# Editing an antibody Fv against a HesB/YadR/YfhF-family protein

The site on this HesB/YadR/YfhF-family protein posed a mixed chemical problem. Along its N-terminal stretch and the neighbouring strands and loops, hydrophobic side chains lay among charged ones. Covering hydrophobic surface is generally favourable, but taking water away from a charge carries a cost that new interactions must repay.

Target sequence: MLEIIDVSDAAKVFIKQQGGVVTVRLSPRHGCCGGLANVAVAEASAPKDPSLYQRHSDEDITLFIATELAYQGLRVDVEGFWKLRHLYVDGSYPRSGHTNKH

Starting Fv: VH: QVQLQQSGPRLVRPSQTLSLTCAISGDSVSKSKSAWSWIRQSPSRGLEWLGRTYYNSPWRNDYAVSVKSRITVNPDTSRNQFTLQLNSVTPEDTALYYCARSEYFSISRSKIRFEYWGQGTLVTVSS VL: QSALTQPASVSGSPGQSITISCTGTSSLVGRHMVVNWYQQHPDKAPKVLLYENSKRASGVSSRFSGSKSGNTASLTISGLQAEDQADYHCSSFAGRGRVVFGGGTKLTVL

Here is the predicted structure of the unmutated complex.
Amino acid sequence: MLEIIDVSDAAKVFIKQQGGVVTVRLSPRHGCCGGLANVAVAEASAPKDPSLYQRHSDEDITLFIATELAYQGLRVDVEGFWKLRHLYVDGSYPRSGHTNKH
Amino acid sequence: QVQLQQSGPRLVRPSQTLSLTCAISGDSVSKSKSAWSWIRQSPSRGLEWLGRTYYNSPWRNDYAVSVKSRITVNPDTSRNQFTLQLNSVTPEDTALYYCARSEYFSISRSKIRFEYWGQGTLVTVSS
Amino acid sequence: QSALTQPASVSGSPGQSITISCTGTSSLVGRHMVVNWYQQHPDKAPKVLLYENSKRASGVSSRFSGSKSGNTASLTISGLQAEDQADYHCSSFAGRGRVVFGGGTKLTVL
Repeated sequence: MLEIIDVSDAAKVFIKQQGGVVTVRLSPRHGCCGGLANVAVAEASAPKDPSLYQRHSDEDITLFIATELAYQGLRVDVEGFWKLRHLYVDGSYPRSGHTNKH
Repeated sequence: QVQLQQSGPRLVRPSQTLSLTCAISGDSVSKSKSAWSWIRQSPSRGLEWLGRTYYNSPWRNDYAVSVKSRITVNPDTSRNQFTLQLNSVTPEDTALYYCARSEYFSISRSKIRFEYWGQGTLVTVSS
Repeated sequence: QSALTQPASVSGSPGQSITISCTGTSSLVGRHMVVNWYQQHPDKAPKVLLYENSKRASGVSSRFSGSKSGNTASLTISGLQAEDQADYHCSSFAGRGRVVFGGGTKLTVL
């Protein structure tokens, strides 16, 4: 079994503090090796168009996730300090061959 | 209290299908956040997770790469059980087979662990 | 051959401390990976001992501790007792939620 996406305990706390909603989506990003590559990003907010996403509720968190990102072994975590904290997505994303990792 | 009771044949001939059943009491096979696995153990390979079934609207399966072409794990909601079928067995499939239950969470991989196990069934594959 | 490597056997005397290692690739044991440990006495099913690298399951003695450094997870048993004689298995999660077990370690208490 795969979880839809793994969310760290720290990220869960942060998401709840921001209103209990997280969106995981693809975002275009220019790669160093040429060409535009899609990367997975996470935001502690609802999407502008919820109909483009799978909607899930678990542990008092509402998750909106792009279909192609679900069940891929990805992880949402949080980094930064105080009010400069932000979510990020870690793990291999099979569609581009590039993985953004911090 | 969740209990898992296994049944099935203990001797299977090469090229046949190994079939085992795990009956569940104290819980439902379709219960949210539960996953139902088969795990085998042999002296040469130790513990080897084979696959699972779980209900997350719809029913879903995950299988180990090593057996994916030969394995099927099915729920049986009417009898509150789940089954293993392993096709085209060879003597290398001789092992002690366990069924096991774990919790899963849609957003919490880190909490997945096998807390309930069946009693084990030693299956011998030989001619 | 298991993708998680454990020593085949470890031994110790009562009262001593021993450590059992579990080594794999960064995709199995690395910084984001979760390792669980199972104890298995003869003729018994495994039981969960540690989860999330170091958290003890309910009823597990504080003599059992876990850690992870680099691509190696470790189970340490302090104050070794005769009843600790058992097989010990580590596990991790491969892609798409697949579970991988180590080869197992037989602990003998002399």

All structures and binding outcomes here were computed, not measured. Numbering is sequential along each chain, and binder residues are marked VH or VL.

## Step 1: VH R109→K

For this binder, VH R109→K was predicted to hinder binding. The CDR-H3 arginine had lain against target E3 and D6, forming a salt bridge to the first and a hydrogen bond from its backbone to the second. The lysine variant could not be placed reliably, so its contacts were unknown. Positive charge alone was apparently insufficient, and the starting design remained the current lead.

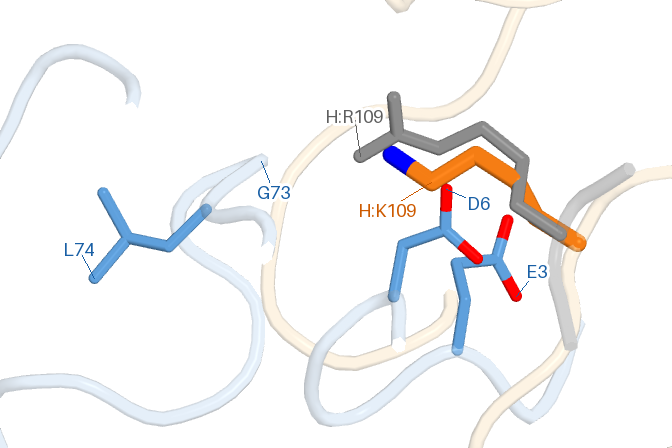
VH R109→K beside target E3, D6, G73 and L74, with the old side chain gray, the new one orange and target residues blue. These views use one predicted model apiece and draw its polar contacts as dashes; some don't hold up in repeat predictions, and the text doesn't count them.

## Step 2: VH I107→L

Owing to VH I107→L, the modelled complex strengthened greatly. At this CDR-H3 position, both residues made a main-chain hydrogen bond with target V7 and touched target V7, D58 and I61. Leucine gave up contacts with target K12 and E59, along with a backbone hydrogen bond to target D58. Moving the branch one carbon outward may have eased the fit beside the hydrophobic residues. This variant became the current lead.

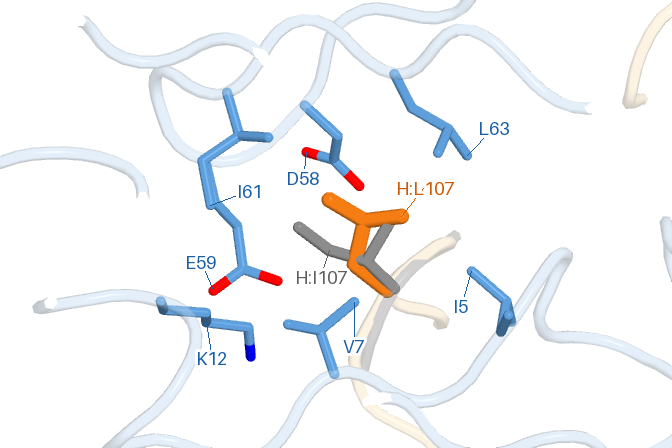
VH I107→L among target I5, V7, K12, D58, E59, I61 and L63.

## Step 3: VH F105→S

For VH F105→S, the model expected binding to rise. The CDR-H3 phenylalanine had only grazed target E3, D58 and E59, whereas serine hydrogen-bonded to the latter two. A small hydroxyl donor probably suited these carboxylates better than a nonpolar ring. The edit was kept.

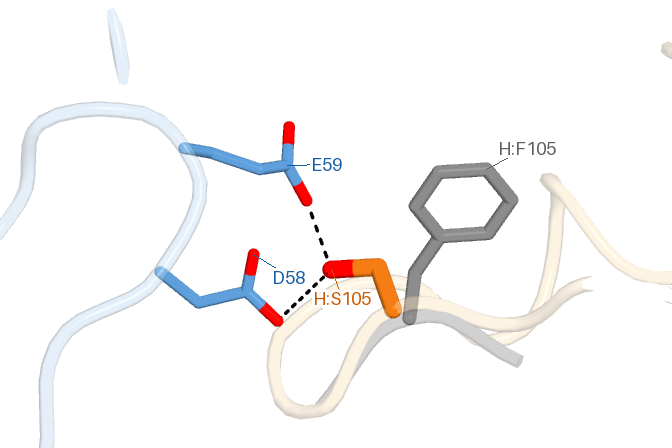
VH F105→S beside target D58 and E59.

## Step 4: VL L28→E

With VL L28→E, the design ranked above the current lead in predicted binding. Neither residue at this CDR-L1 position touched the target consistently. Elsewhere, VH R109 gained a hydrogen bond to the backbone of target G73, and VH S105 lost its bond to target D58. These shifts did not clearly explain the gain. The edit was carried forward.

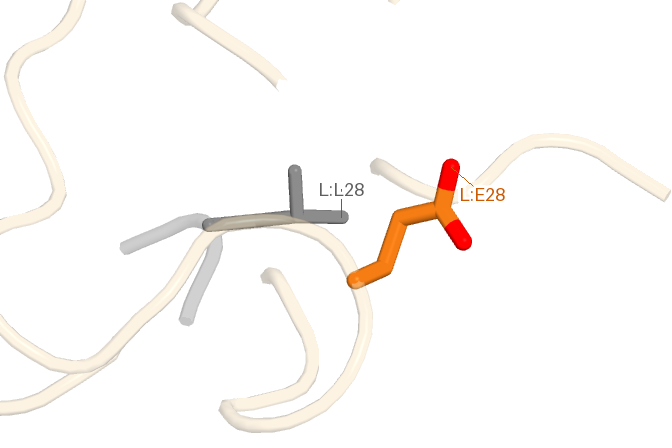
VL L28→E, with the old binder laid onto the new pose and no target residue near enough to draw.

## Step 5: VH K33→D

VH K33→D was predicted to weaken binding severely. The CDR-H1 lysine had rested against target D58, while aspartate found no lasting contact. Reversing the charge near an acidic patch plausibly turned attraction into repulsion, and lysine stayed.

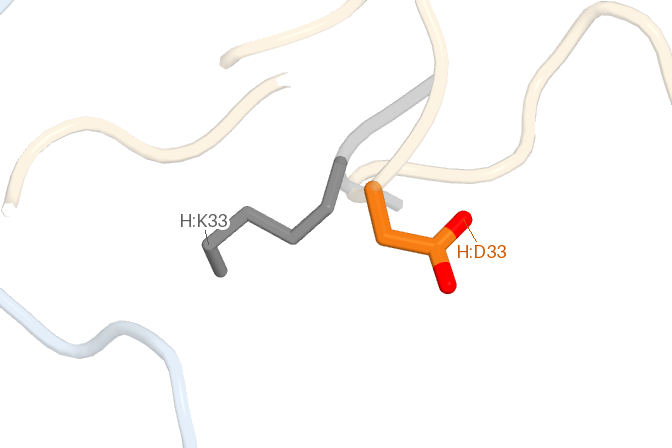
VH K33→D, with the old binder overlaid on the new pose and no target residue within drawing range.

## Step 6: VH Y104→V

Predicted affinity went sharply down with VH Y104→V. Both CDR-H3 side chains touched target L2, but with valine, VH K33 lost its contact with target D58 and VH K111 lost its salt bridge to target E59. The large ring may have supported the surrounding loops as well as covering the target leucine. The edit was dropped.

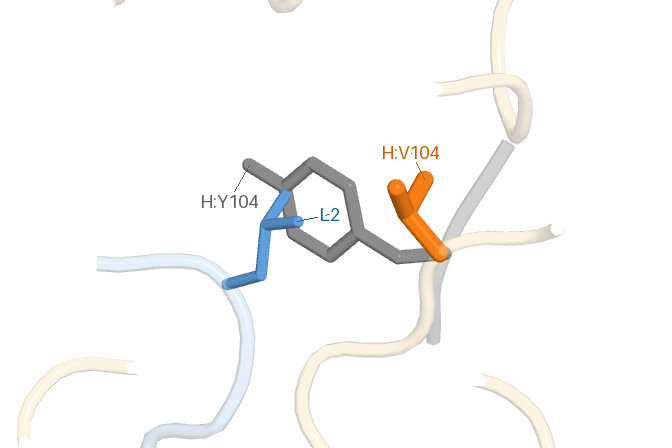
VH Y104→V beside target L2.

## Step 7: VH K111→H

For this binder, VH K111→H greatly hindered modelled binding. The CDR-H3 lysine had formed a salt bridge with target E59 while lying near the like charge of target K12. Histidine, shorter and mostly neutral, held no stable contact. The bridge seemed to be worth more than any relief from repulsion, and lysine was retained.

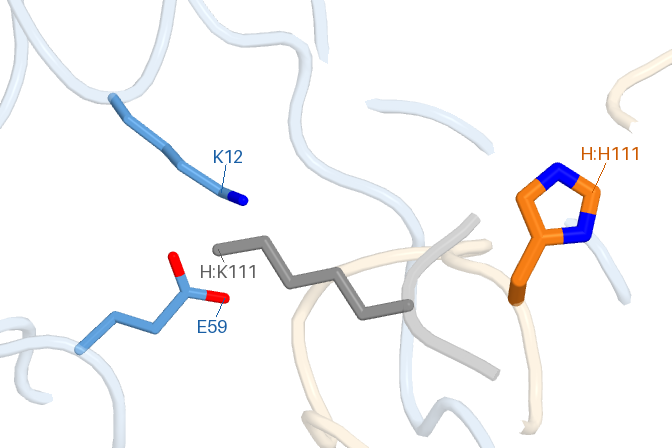
VH K111→H near target K12 and E59.

## Step 8: VH S105→F

Owing to VH S105→F, the predicted complex weakened markedly. Restoring the starting phenylalanine preserved contact with target E59 but removed the hydrogen bond to it. VH K33 also parted from target D58, and VH L107 from target L63, suggesting that the ring disturbed nearby packing. The result agreed with step 3, and serine stayed.

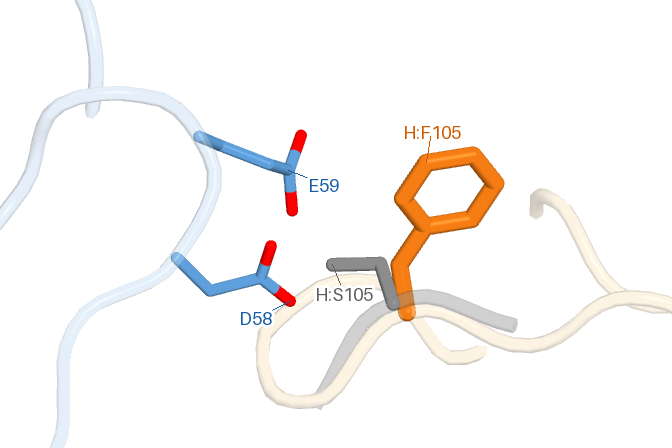
VH S105→F beside target D58 and E59.

## Step 9: VH S105→T

For VH S105→T, the model expected binding to fall steeply. Threonine hydrogen-bonded to target D58 and E59, where serine in the current lead bonded only to the latter. Yet the same two neighbouring contacts vanished as with phenylalanine, as did the bond from framework residue VH D62 to the backbone of target M1. The position probably required small size as well as a hydroxyl. Threonine was set aside.

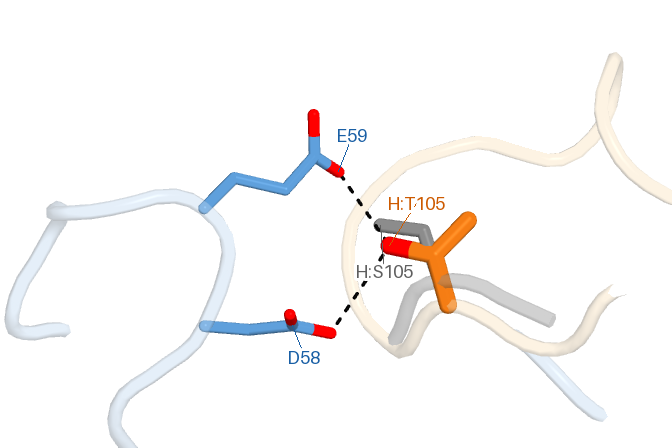
VH S105→T beside target D58 and E59.

## Step 10: VL H32→D

With VL H32→D, the design ranked alongside the current lead in predicted binding. The CDR-L1 histidine had leaned on target R75, and aspartate kept that contact while adding a salt bridge. The cost of dehydrating the two charges may have cancelled their attraction. Histidine remained.

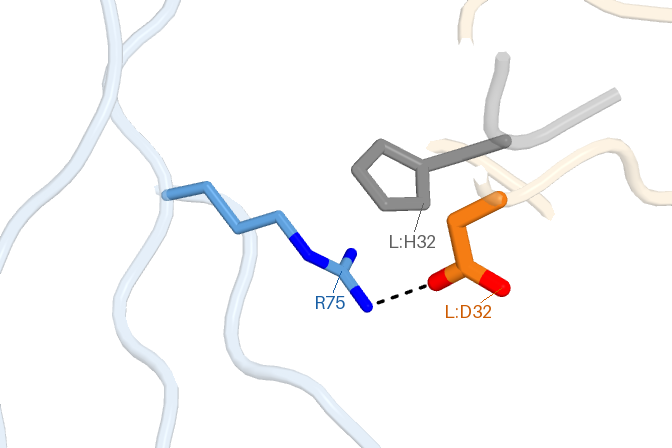
VL H32→D beside target R75.

## Step 11: VH S106→A

In the calculations, VH S106→A weakened binding greatly. This CDR-H3 serine had sat against target I4, paired with its main chain, and hydrogen-bonded to target D58 through both backbone and side chain. The alanine variant yielded no trustworthy structure. Losing the hydroxyl plausibly removed an anchor for the loop, and the edit was discarded.

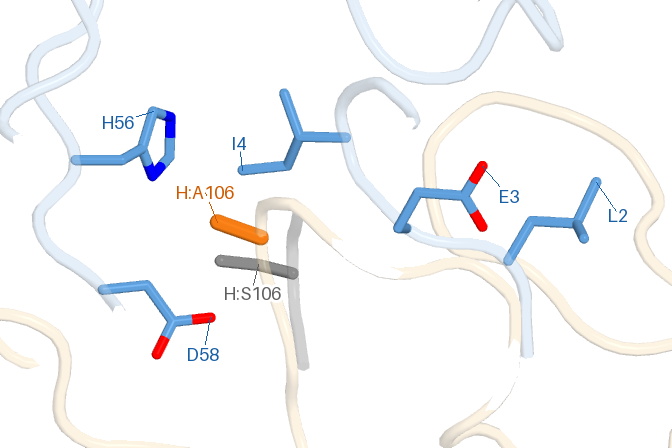
VH S106→A among target L2, E3, I4, H56 and D58.

## Step 12: VH L107→Y

VH L107→Y sent predicted affinity far down. Tyrosine kept leucine's contacts with target V7, D58, I61 and L63 and added hydrogen bonds to the backbone of target H56, D58 and I61, although VH K33 lost touch with target D58. Together with step 2, this suggested that leucine's shape mattered more than additional contacts. Leucine stayed.

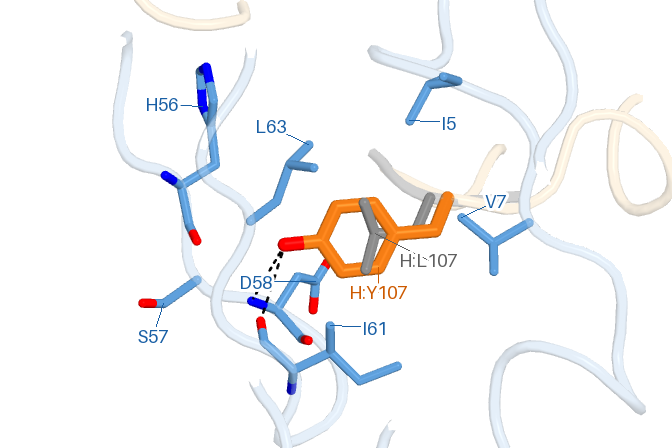
VH L107→Y among target V7, H56, D58, I61 and L63.

## Step 13: VH A35→D

For this binder, VH A35→D was predicted to help binding. The CDR-H1 alanine had scarcely reached target L2, whereas aspartate settled against it. Extra reach may have contributed, but a carboxylate is an unusual partner for leucine, so the contact offered only a partial explanation. This variant became the current lead.

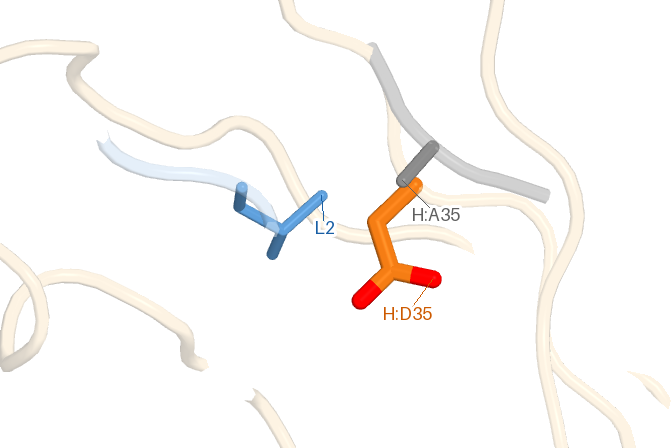
VH A35→D beside target L2.

## Step 14: VH Y54→R

Owing to VH Y54→R, the computed complex became much weaker. Like the CDR-H2 tyrosine, arginine touched target L2 and hydrogen-bonded to the backbone of target M1. However, VH D35 lost its contact with target L2, and VH D62 its bond to target M1. A flexible cation in place of a rigid ring may have unsettled the residues around the target's N-terminus. Tyrosine was kept.

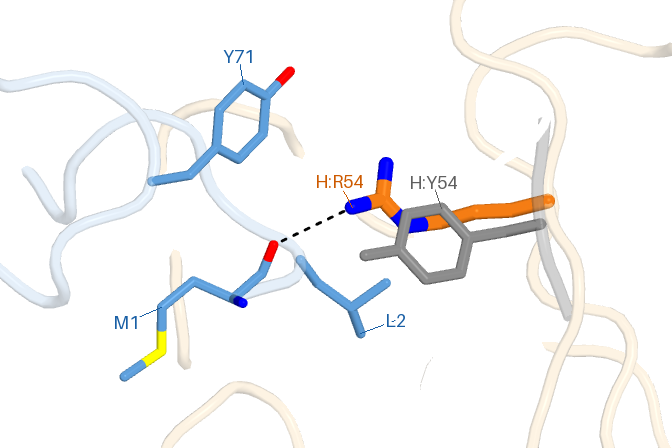
VH Y54→R near target M1, L2 and Y71.

## Step 15: VH K33→N

For VH K33→N, the model expected binding to fall. In the current lead, lysine both touched target D58 and formed a salt bridge with it, while asparagine merely brushed it. The loss was milder than with aspartate in step 5, consistent with a preference for positive over neutral over negative charge. The edit was not kept.

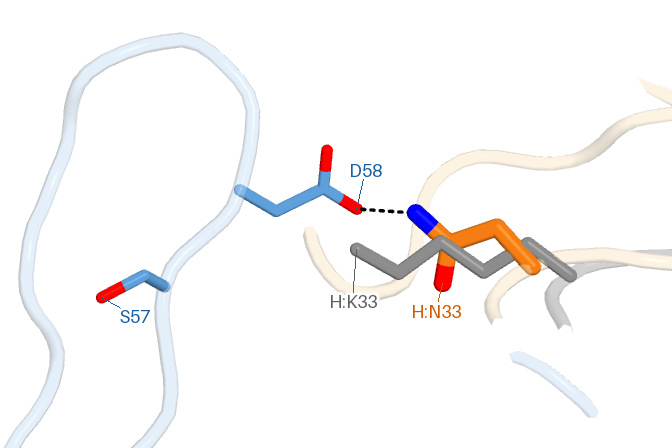
VH K33→N beside target S57 and D58.

## The design with VH A35→D/F105→S/I107→L and VL L28→E

The best design overall carried these four edits and ranked far above the start in predicted binding.

Final Fv: VH: QVQLQQSGPRLVRPSQTLSLTCAISGDSVSKSKSDWSWIRQSPSRGLEWLGRTYYNSPWRNDYAVSVKSRITVNPDTSRNQFTLQLNSVTPEDTALYYCARSEYSSLSRSKIRFEYWGQGTLVTVSS VL: QSALTQPASVSGSPGQSITISCTGTSSEVGRHMVVNWYQQHPDKAPKVLLYENSKRASGVSSRFSGSKSGNTASLTISGLQAEDQADYHCSSFAGRGRVVFGGGTKLTVL

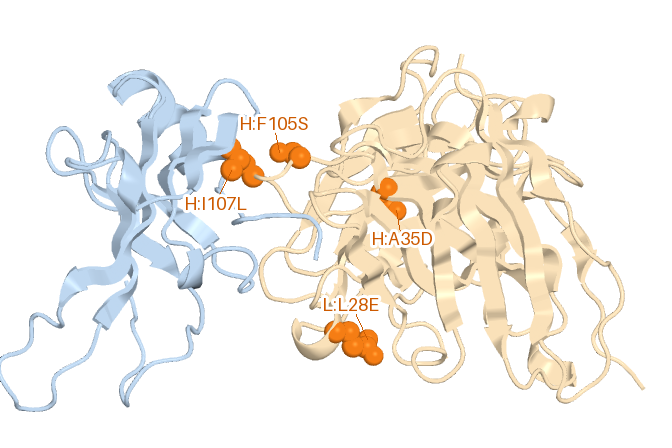
The whole final complex, with the target pale blue, the binder pale orange and side chains that differ from the start as orange spheres.

## What the target wanted from a binder

The predictions favoured an interface built around CDR-H3, with the main chain of VH S106 and VH L107 bonded to that of target I4 and V7. Serines suited VH 105 and 106, facing target D58 and E59, and leucine suited VH 107, against target I61 and L63. Long cations were preferred opposite the acids: lysine at VH 33 for target D58, lysine at VH 111 for target E59, and arginine at VH 109 for target E3. Around target L2, the model favoured tyrosines at VH 54 and 104 and aspartate at VH 35. Glutamate at VL 28 helped without a clear structural reason.

The predictions argued against enlarging VH 105, removing the hydroxyl at VH 106, placing isoleucine or tyrosine at VH 107, and giving up those cations or the rings at VH 54 and 104. Added hydrogen bonds or salt bridges did not by themselves ensure stronger predicted binding.